# Mutating a nanobody against a putative CoA-binding domain protein

The target was a putative CoA-binding domain protein from Heliobacteriaceae.

Target sequence: MEDLISSMLKQKVWVVAGSFRSEEKWAYKIYRKLKQKGYTVYALNKAVKEVDGDPTYPELKDLPQVPQVINLVTPPEVSRKLVDESKAVGIDYVWFQPGAESAEAIEAAEKAGLKVLHNACVYALHN

Starting nanobody, numbered sequentially along the chain: EVQLVESGGGLVQPGGSLRLSCAASGFNISIVLMSWVRQAPGKGLEWVAVILPFLDITDYVDSVKGRFTISRDNAKKSLYLQMNSLRAEDTAVYYCARSVGFDYRSVDGLAVRGQGTLVTVSS

In silico complex, binder last:
Amino acid sequence: MEDLISSMLKQKVWVVAGSFRSEEKWAYKIYRKLKQKGYTVYALNKAVKEVDGDPTYPELKDLPQVPQVINLVTPPEVSRKLVDESKAVGIDYVWFQPGAESAEAIEAAEKAGLKVLHNACVYALHN
Amino acid sequence: EVQLVESGGGLVQPGGSLRLSCAASGFNISIVLMSWVRQAPGKGLEWVAVILPFLDITDYVDSVKGRFTISRDNAKKSLYLQMNSLRAEDTAVYYCARSVGFDYRSVDGLAVRGQGTLVTVSS
Repeated sequence: MEDLISSMLKQKVWVVAGSFRSEEKWAYKIYRKLKQKGYTVYALNKAVKEVDGDPTYPELKDLPQVPQVINLVTPPEVSRKLVDESKAVGIDYVWFQPGAESAEAIEAAEKAGLKVLHNACVYALHN
Repeated sequence: EVQLVESGGGLVQPGGSLRLSCAASGFNISIVLMSWVRQAPGKGLEWVAVILPFLDITDYVDSVKGRFTISRDNAKKSLYLQMNSLRAEDTAVYYCARSVGFDYRSVDGLAVRGQGTLVTVSS
């Protein structure tokens, strides 16, 4: 767990998938924080054209380069589809933010050989 | 067993400061969404602050922005709330909590909550 977290945080190129409609959105906050920490970060969103002064991208294939990490701040059904799309474009690391995960999406990502970080480990500690 | 134990509450004058602590056991606080919530006398629970795992991303209810700071110490397995410029309306029982789901700004979806620590702001 800690080795995976450390490995992800060392990756330089990230994409954040979620809503960027306002600074109140977690995807917006995560995007801005990653940018402030010096990462190359892209925003994946079909509806909004701009985030924190930068362009958004409607699809993973539109990104200027293949990111190593996707940070999913999306409903579980959207996250599930993005797992498949992430594998297809060559993204290696998937980080589900709280509420973005599902058993199906985690299992699919693991079966695809992706390196997955999610709150499911913590959730299991409560059962 | 997951446990959260709050401490550091007390009586403080308006304009004063207080630091709340939350000792966590049975889980790793560095990888979960942690929050502070409060319950004023005769009122329901109100979300106060949240800290996301890994990236030091925080958020606060508008009434405490600029006055309260949420933080954690992973080595001590502890969550903190630094409360400055306290006001009478901050009087409440404060709870630390582990949250789930996207609604980080609400008390819905709290998985675990401690027993609380009372903060009284009075002249």

All structures and binding effects below were predicted by a model, and experiments might show something different.

## I31->M + L33->I + F54->E

The first variant exchanged two hydrophobic residues in the binder's CDR1 and replaced an aromatic ring in CDR2 with an acid. The starting nanobody could not be placed reliably on the target, so the old contacts were unknown. The combination was predicted to be harmful, and the start remained the current lead. The variant had no dependable placement either, leaving the result without a structural explanation.

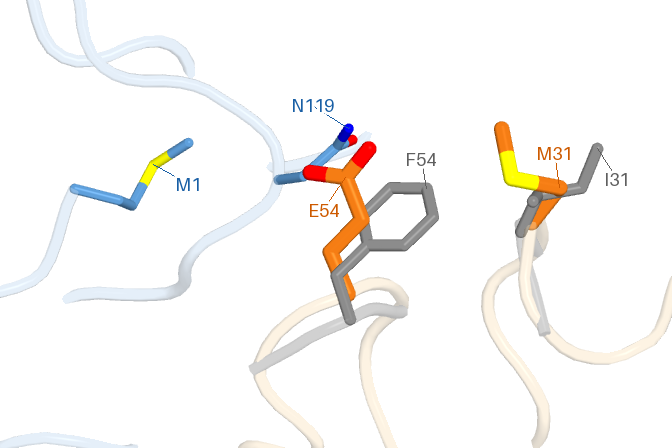
F54->E and I31->M near target M1 and N119, with the old binder laid onto the new pose, old side chains gray, new ones orange and target residues blue. The close-ups each come from a single predicted structure, whose polar contacts are dashed; the text goes by what most predictions agree on, which may be fewer bonds.

## L52->E + V100->N + G101->A

These mutations put an acid in CDR2 and an amide and an extra methyl group in CDR3, again at positions with unknown contacts. Predicted affinity rose, and the variant became the current lead. The binder now had a credible pose: E52 rested against target W26, N100 grazed target P98 and G99, and A101 lightly met P98. No single mutation could be credited, since they arrived together.

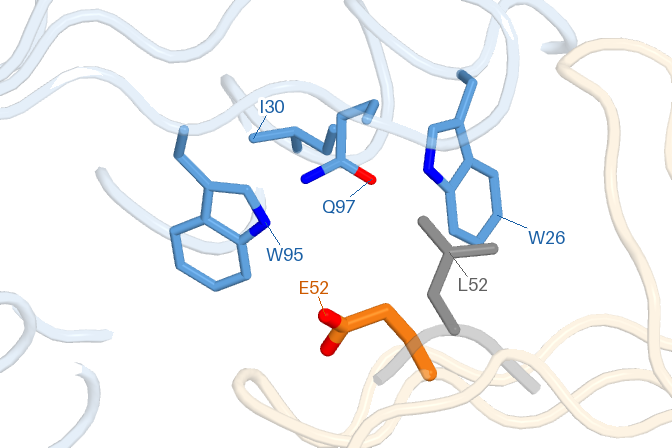
L52->E with target W26, I30, W95 and Q97.

## F102->L

In CDR3, F102 lay against target loop residues V73, T74, G99 and A100. With leucine in its place the modelled interface improved, and the mutation was carried forward. L102 still met V73, T74 and G99, though not A100. A smaller, flexible hydrophobic side chain may have fitted between these loops more easily than a rigid ring.

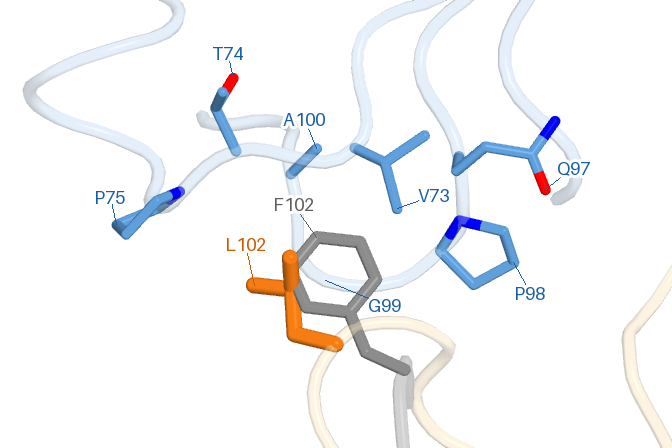
F102->L among target V73, T74, P75, G99 and A100.

## V32->S

This CDR1 mutation put a small polar residue where valine had leaned on target N119. It was predicted to be helpful and joined the current lead. S32 only brushed N119, while binder L102 gained contact with target P75 and A100. Removing branched hydrophobic bulk beside a polar amide perhaps let the binder settle more closely at CDR3.

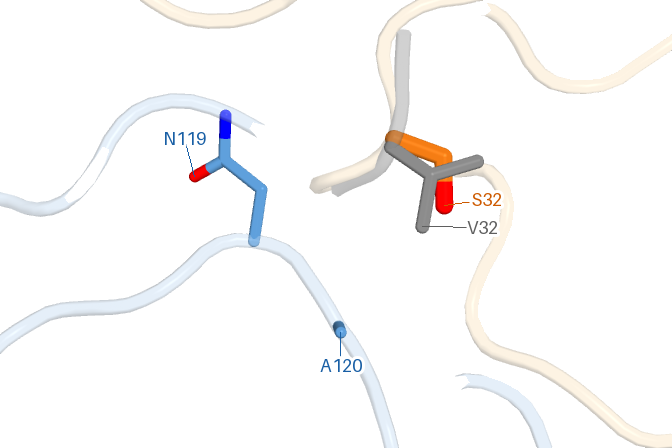
V32->S beside target N119 and A120.

## A101->G

This reversion removed the methyl group of CDR3 residue A101, which sat against target W26 and P98 and shared a backbone hydrogen bond with P98. Predicted affinity fell sharply, so alanine stayed.

Glycine preserved the hydrogen bond but lost the packing. Binder L55, L102 and Y104 also lost touch with target K37, P75 and E24, respectively. The methyl group probably both filled a small space and restrained the loop, since glycine allows far more backbone freedom.

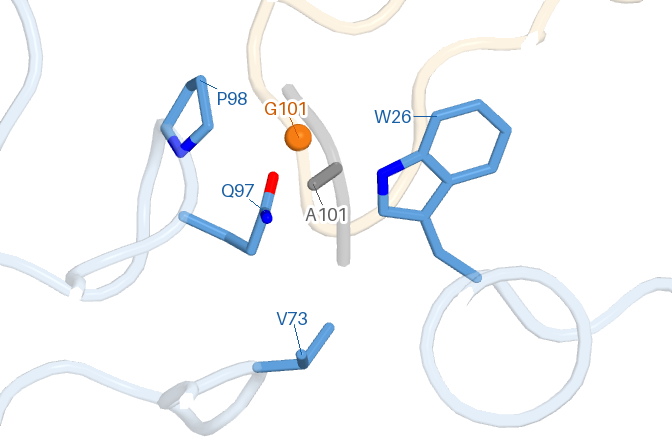
A101->G with target W26, V73, Q97 and P98.

## Y104->R

Arginine replaced a CDR3 tyrosine that lay along target E24, W26 and K29 and hydrogen-bonded to the E24 backbone. The modelled interface deteriorated severely, and Y104 was retained. The variant could no longer be positioned with confidence. A flexible cation was probably a poor substitute for the ring and its hydroxyl, particularly beside the positive charge of target K29.

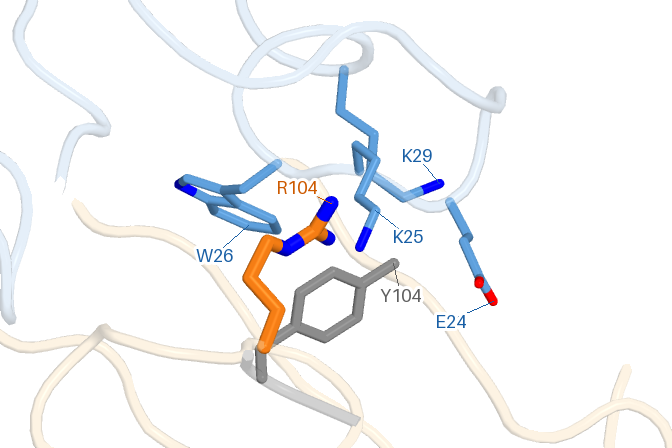
Y104->R, overlaid on the earlier pose, with target E24, K25, W26 and K29.

## D56->L

D56 in CDR2 made only glancing contact with target K33. Changing it to leucine was predicted to be harmless but brought no gain, and the current lead stood. L56 found no lasting partner on the target. The aspartate seemed to contribute little at this stage, and the added hydrophobic surface apparently had nothing to cover.

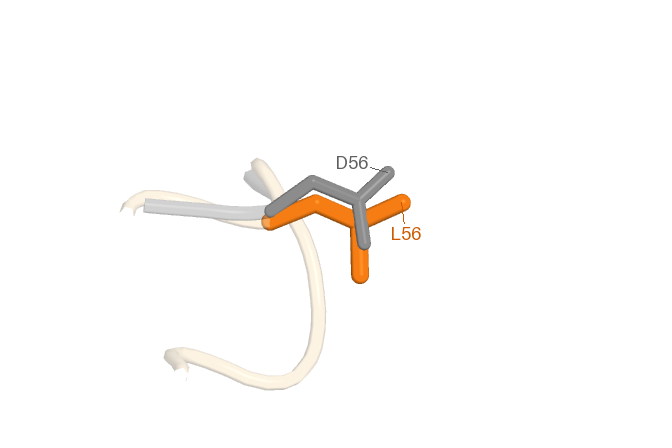
D56->L, with no target residue near enough to draw.

## N28->M

Methionine offered a longer, less polar side chain than N28, a CDR1 residue with no stable target contact. Predicted affinity fell, and the mutation was dropped. M28 reached target V122, but binder L102 parted from target P75 and A100. The new contact may have come at the cost of a better fit in CDR3.

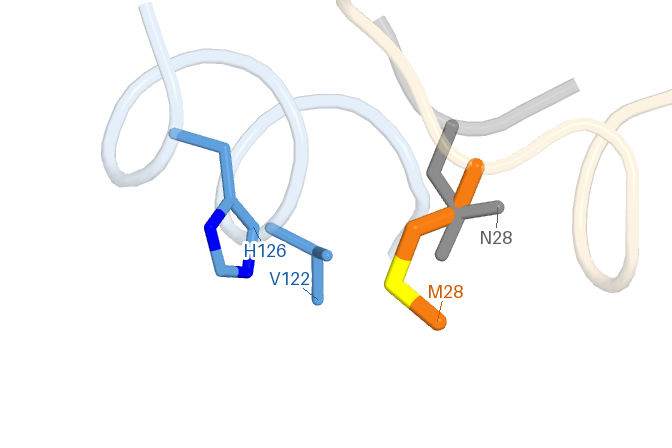
N28->M near target V122 and H126.

## R105->H

R105 in CDR3 lay against target E24 and formed a salt bridge with it. Histidine here was predicted to be very harmful, so arginine remained. H105 scarcely reached E24, and binder L102 again lost target P75 and A100. Histidine is shorter and mostly uncharged at neutral pH, which likely made it a poor partner for the acid.

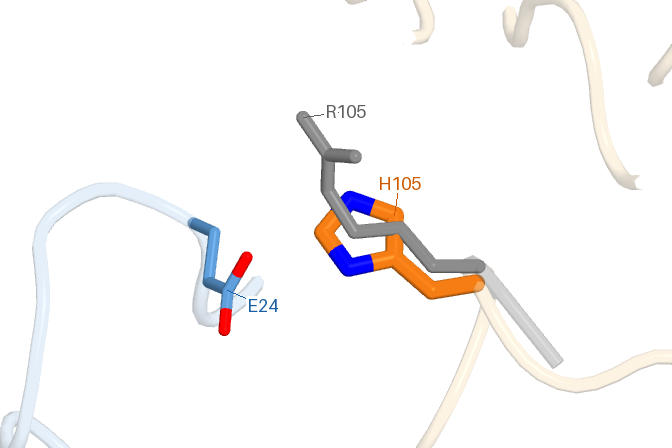
R105->H beside target E24.

## F54->I

This mutation substituted a branched aliphatic residue for the CDR2 ring that touched target I5, W95 and L117. The modelled interface improved, making this variant the current lead.

I54 kept I5 and W95 and exchanged L117 for the helical target residue L9. Binder E52 and L55 both gained contact with W95, and D56 formed a backbone hydrogen bond with target K33, although L55 left target K37. The smaller side chain plausibly allowed all of CDR2 to seat better against this hydrophobic patch.

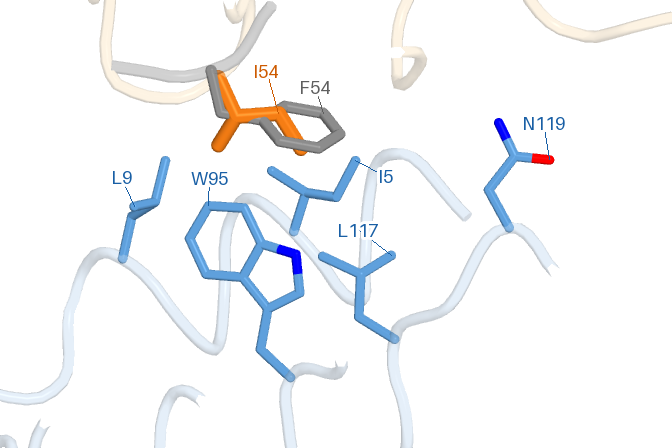
F54->I among target I5, L9, W95, L117 and N119.

## N28->T + D108->S + A111->D

This variant altered N28 in CDR1 and moved a negative charge along CDR3. None of the old residues touched the target consistently. Together the mutations were predicted to be harmful, and none was kept.

The new residues made no lasting contacts either. However, binder V50 and A101 lost target W26, and the backbone hydrogen bond to target P98 passed from binder A101 to L102. This suggested an indirect shift of CDR3, which could not be traced to any one mutation.

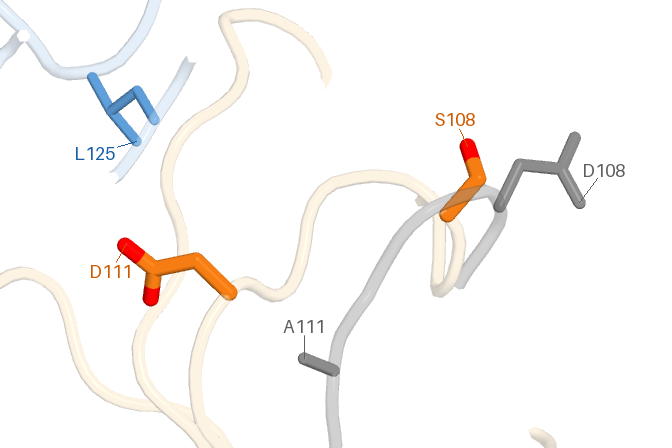
A111->D and D108->S with target L125, the old binder laid onto the new pose.

## S99->D

Aspartate added a charge to CDR3 where S99 skimmed target P98. Predicted affinity declined, leaving the current lead unchanged. D99 touched P98 just as lightly, while binder D56 lost its backbone hydrogen bond with target K33 and L55 regained target K37. Part of the earlier CDR2 rearrangement was thus undone, though the local contacts did not explain why.

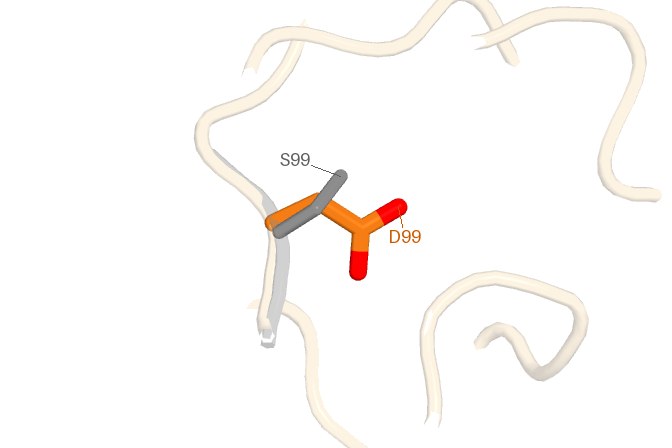
S99->D, with no target residue within drawing range.

## L55->E + I57->L + Y104->T

In CDR2, L55 touched target L34 and W95, and I57 lay along the target helix at W26, K29, I30 and K33. In CDR3, Y104 still engaged target E24, W26 and K29. With all three replaced, the modelled interface deteriorated greatly, and the variant was discarded.

No reliable pose remained. Placing an acid against hydrophobic residues, changing the branching beside the helix and removing the tyrosine ring could each have contributed, but their effects were not separable.

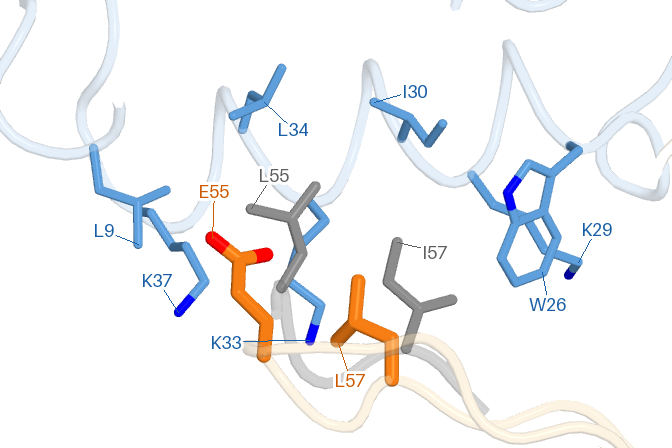
L55->E and I57->L, overlaid on the earlier pose, with target W26, K29, I30, K33 and L34.

## A101->G + Y104->F + A111->D

All of these mutations lay in CDR3. A101 had fitted against target W26 and P98, Y104 had touched target W26 and K29 while bonding to the E24 backbone, and A111 had no regular partner. Predicted affinity dropped steeply, and the current lead was retained.

G101 merely grazed target P98 and G99, without its backbone hydrogen bond. F104, lacking the hydroxyl, lost E24 and K29 and lay against W26 and P98, while D111 stayed out of contact. Glycine alone had already been very harmful in the predictions, so the cost of losing the hydroxyl remained uncertain.

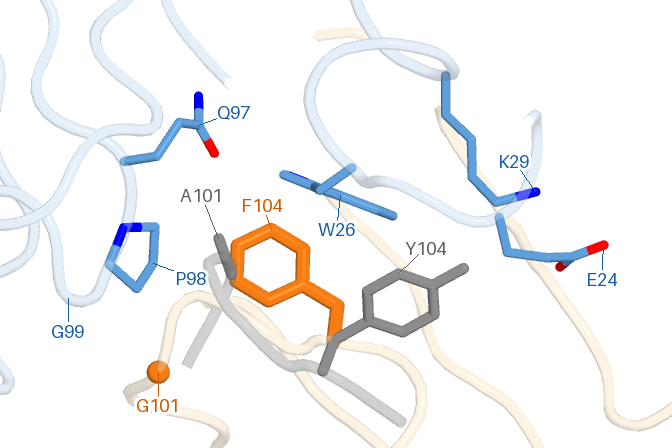
Y104->F and A101->G with target E24, W26, K29, P98 and G99.

## L110->I

This mutation changed the branching of a CDR3 residue that had no persistent contact with the target. Predicted affinity was essentially unchanged, and leucine stayed. I110 also remained off the interface, which probably explained why so conservative an exchange was tolerated.

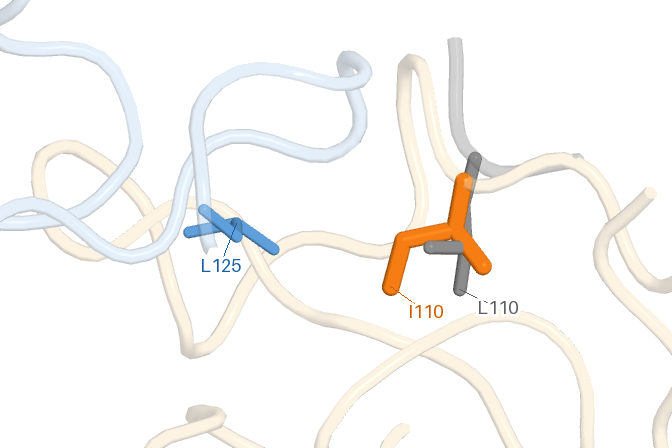
L110->I with target L125.

## I29->F

A larger aromatic side chain replaced I29 in CDR1, which did not steadily engage the target. The mutation was predicted to be harmless, though it was not adopted. F29 found no target partner, binder E52 lost target W95, and D56 lost its backbone hydrogen bond with target K33. Those two contacts therefore seemed dispensable, at least in this variant.

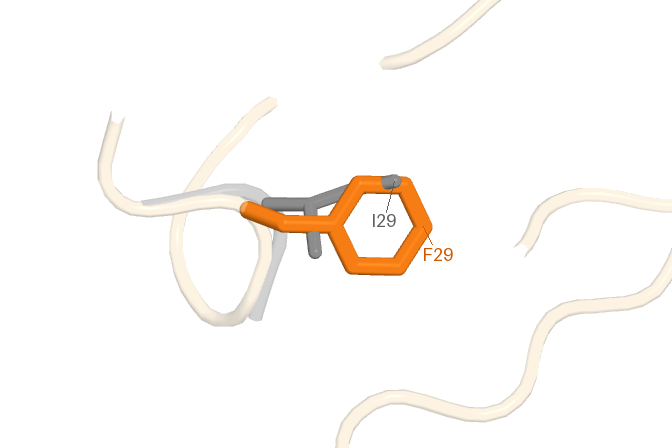
I29->F, with no target residue close enough to show.

## L33->D + G109->H + A111->I

L33 in CDR1 rested on target W26 and P98, whereas G109 and A111 in CDR3 had no stable contacts. An acid at the first position and extra bulk at the others were predicted to be strongly harmful, and the variant was set aside.

D33 hydrogen-bonded to W26 and still touched P98, and binder I31 gained target I5. H109 and I111 remained unengaged. The new bond may not have repaid the lost hydrophobic packing and the cost of stripping water from a carboxylate, although the CDR3 mutations could also have been responsible.

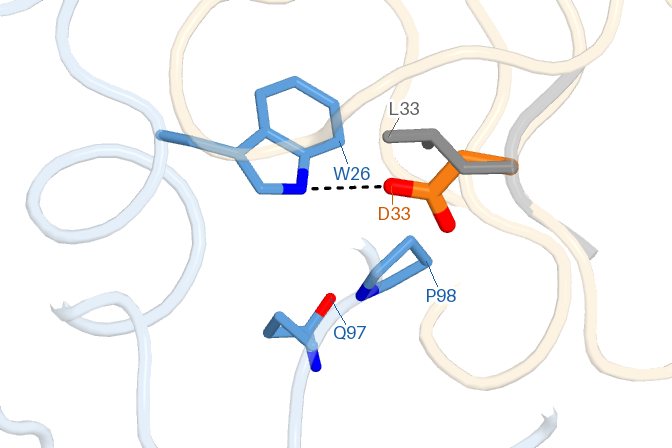
L33->D with target W26, Q97 and P98.

## The final design and what the predictions favored

The best design carried V32->S + L52->E + F54->I + V100->N + G101->A + F102->L. Its predicted binding was far better than that of the start, and its interface was modelled with confidence.

Final sequence: EVQLVESGGGLVQPGGSLRLSCAASGFNISISLMSWVRQAPGKGLEWVAVIEPILDITDYVDSVKGRFTISRDNAKKSLYLQMNSLRAEDTAVYYCARSNALDYRSVDGLAVRGQGTLVTVSS

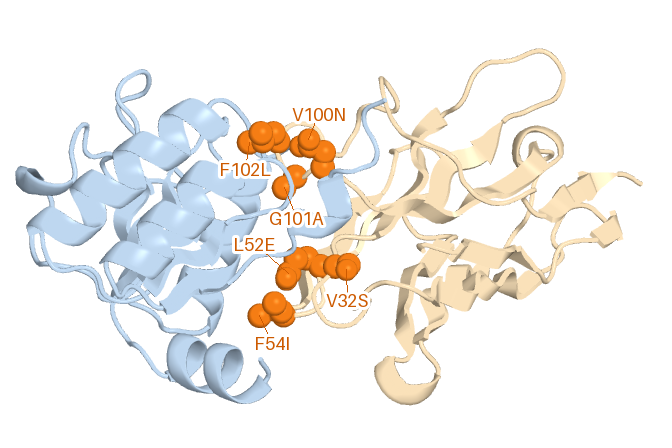
The whole final complex, with the target pale blue, the binder pale orange and side chains that differ from the start as orange spheres.

The predictions favored a binder that surrounded target W26, here with L33, V50, E52, I57, A101 and Y104. Single mutations gave the clearest evidence in the binder's CDR3: alanine at 101 against target W26 and P98, tyrosine at 104 for packing and a hydrogen bond to the target E24 backbone, and a long, positive arginine at 105 beside E24.

On either side, aliphatic residues were preferred to phenylalanine, with binder I54 against target I5, L9 and W95, and binder L102 against the target loops around V73 and G99. A small serine suited binder position 32. Binder L55 and I57 supplied hydrophobic contact along the target helix, and D59 formed a salt bridge with target K29, although none of these three was tested alone.

In the binder, the predictions disfavored glycine at 101, arginine at 104, histidine at 105, aspartate at 99 and methionine at 28. Acids at the hydrophobic positions 33, 54 and 55 also looked unpromising, but appeared only alongside other mutations. Changes at positions without stable target contact brought no predicted gain, even when they created a new contact.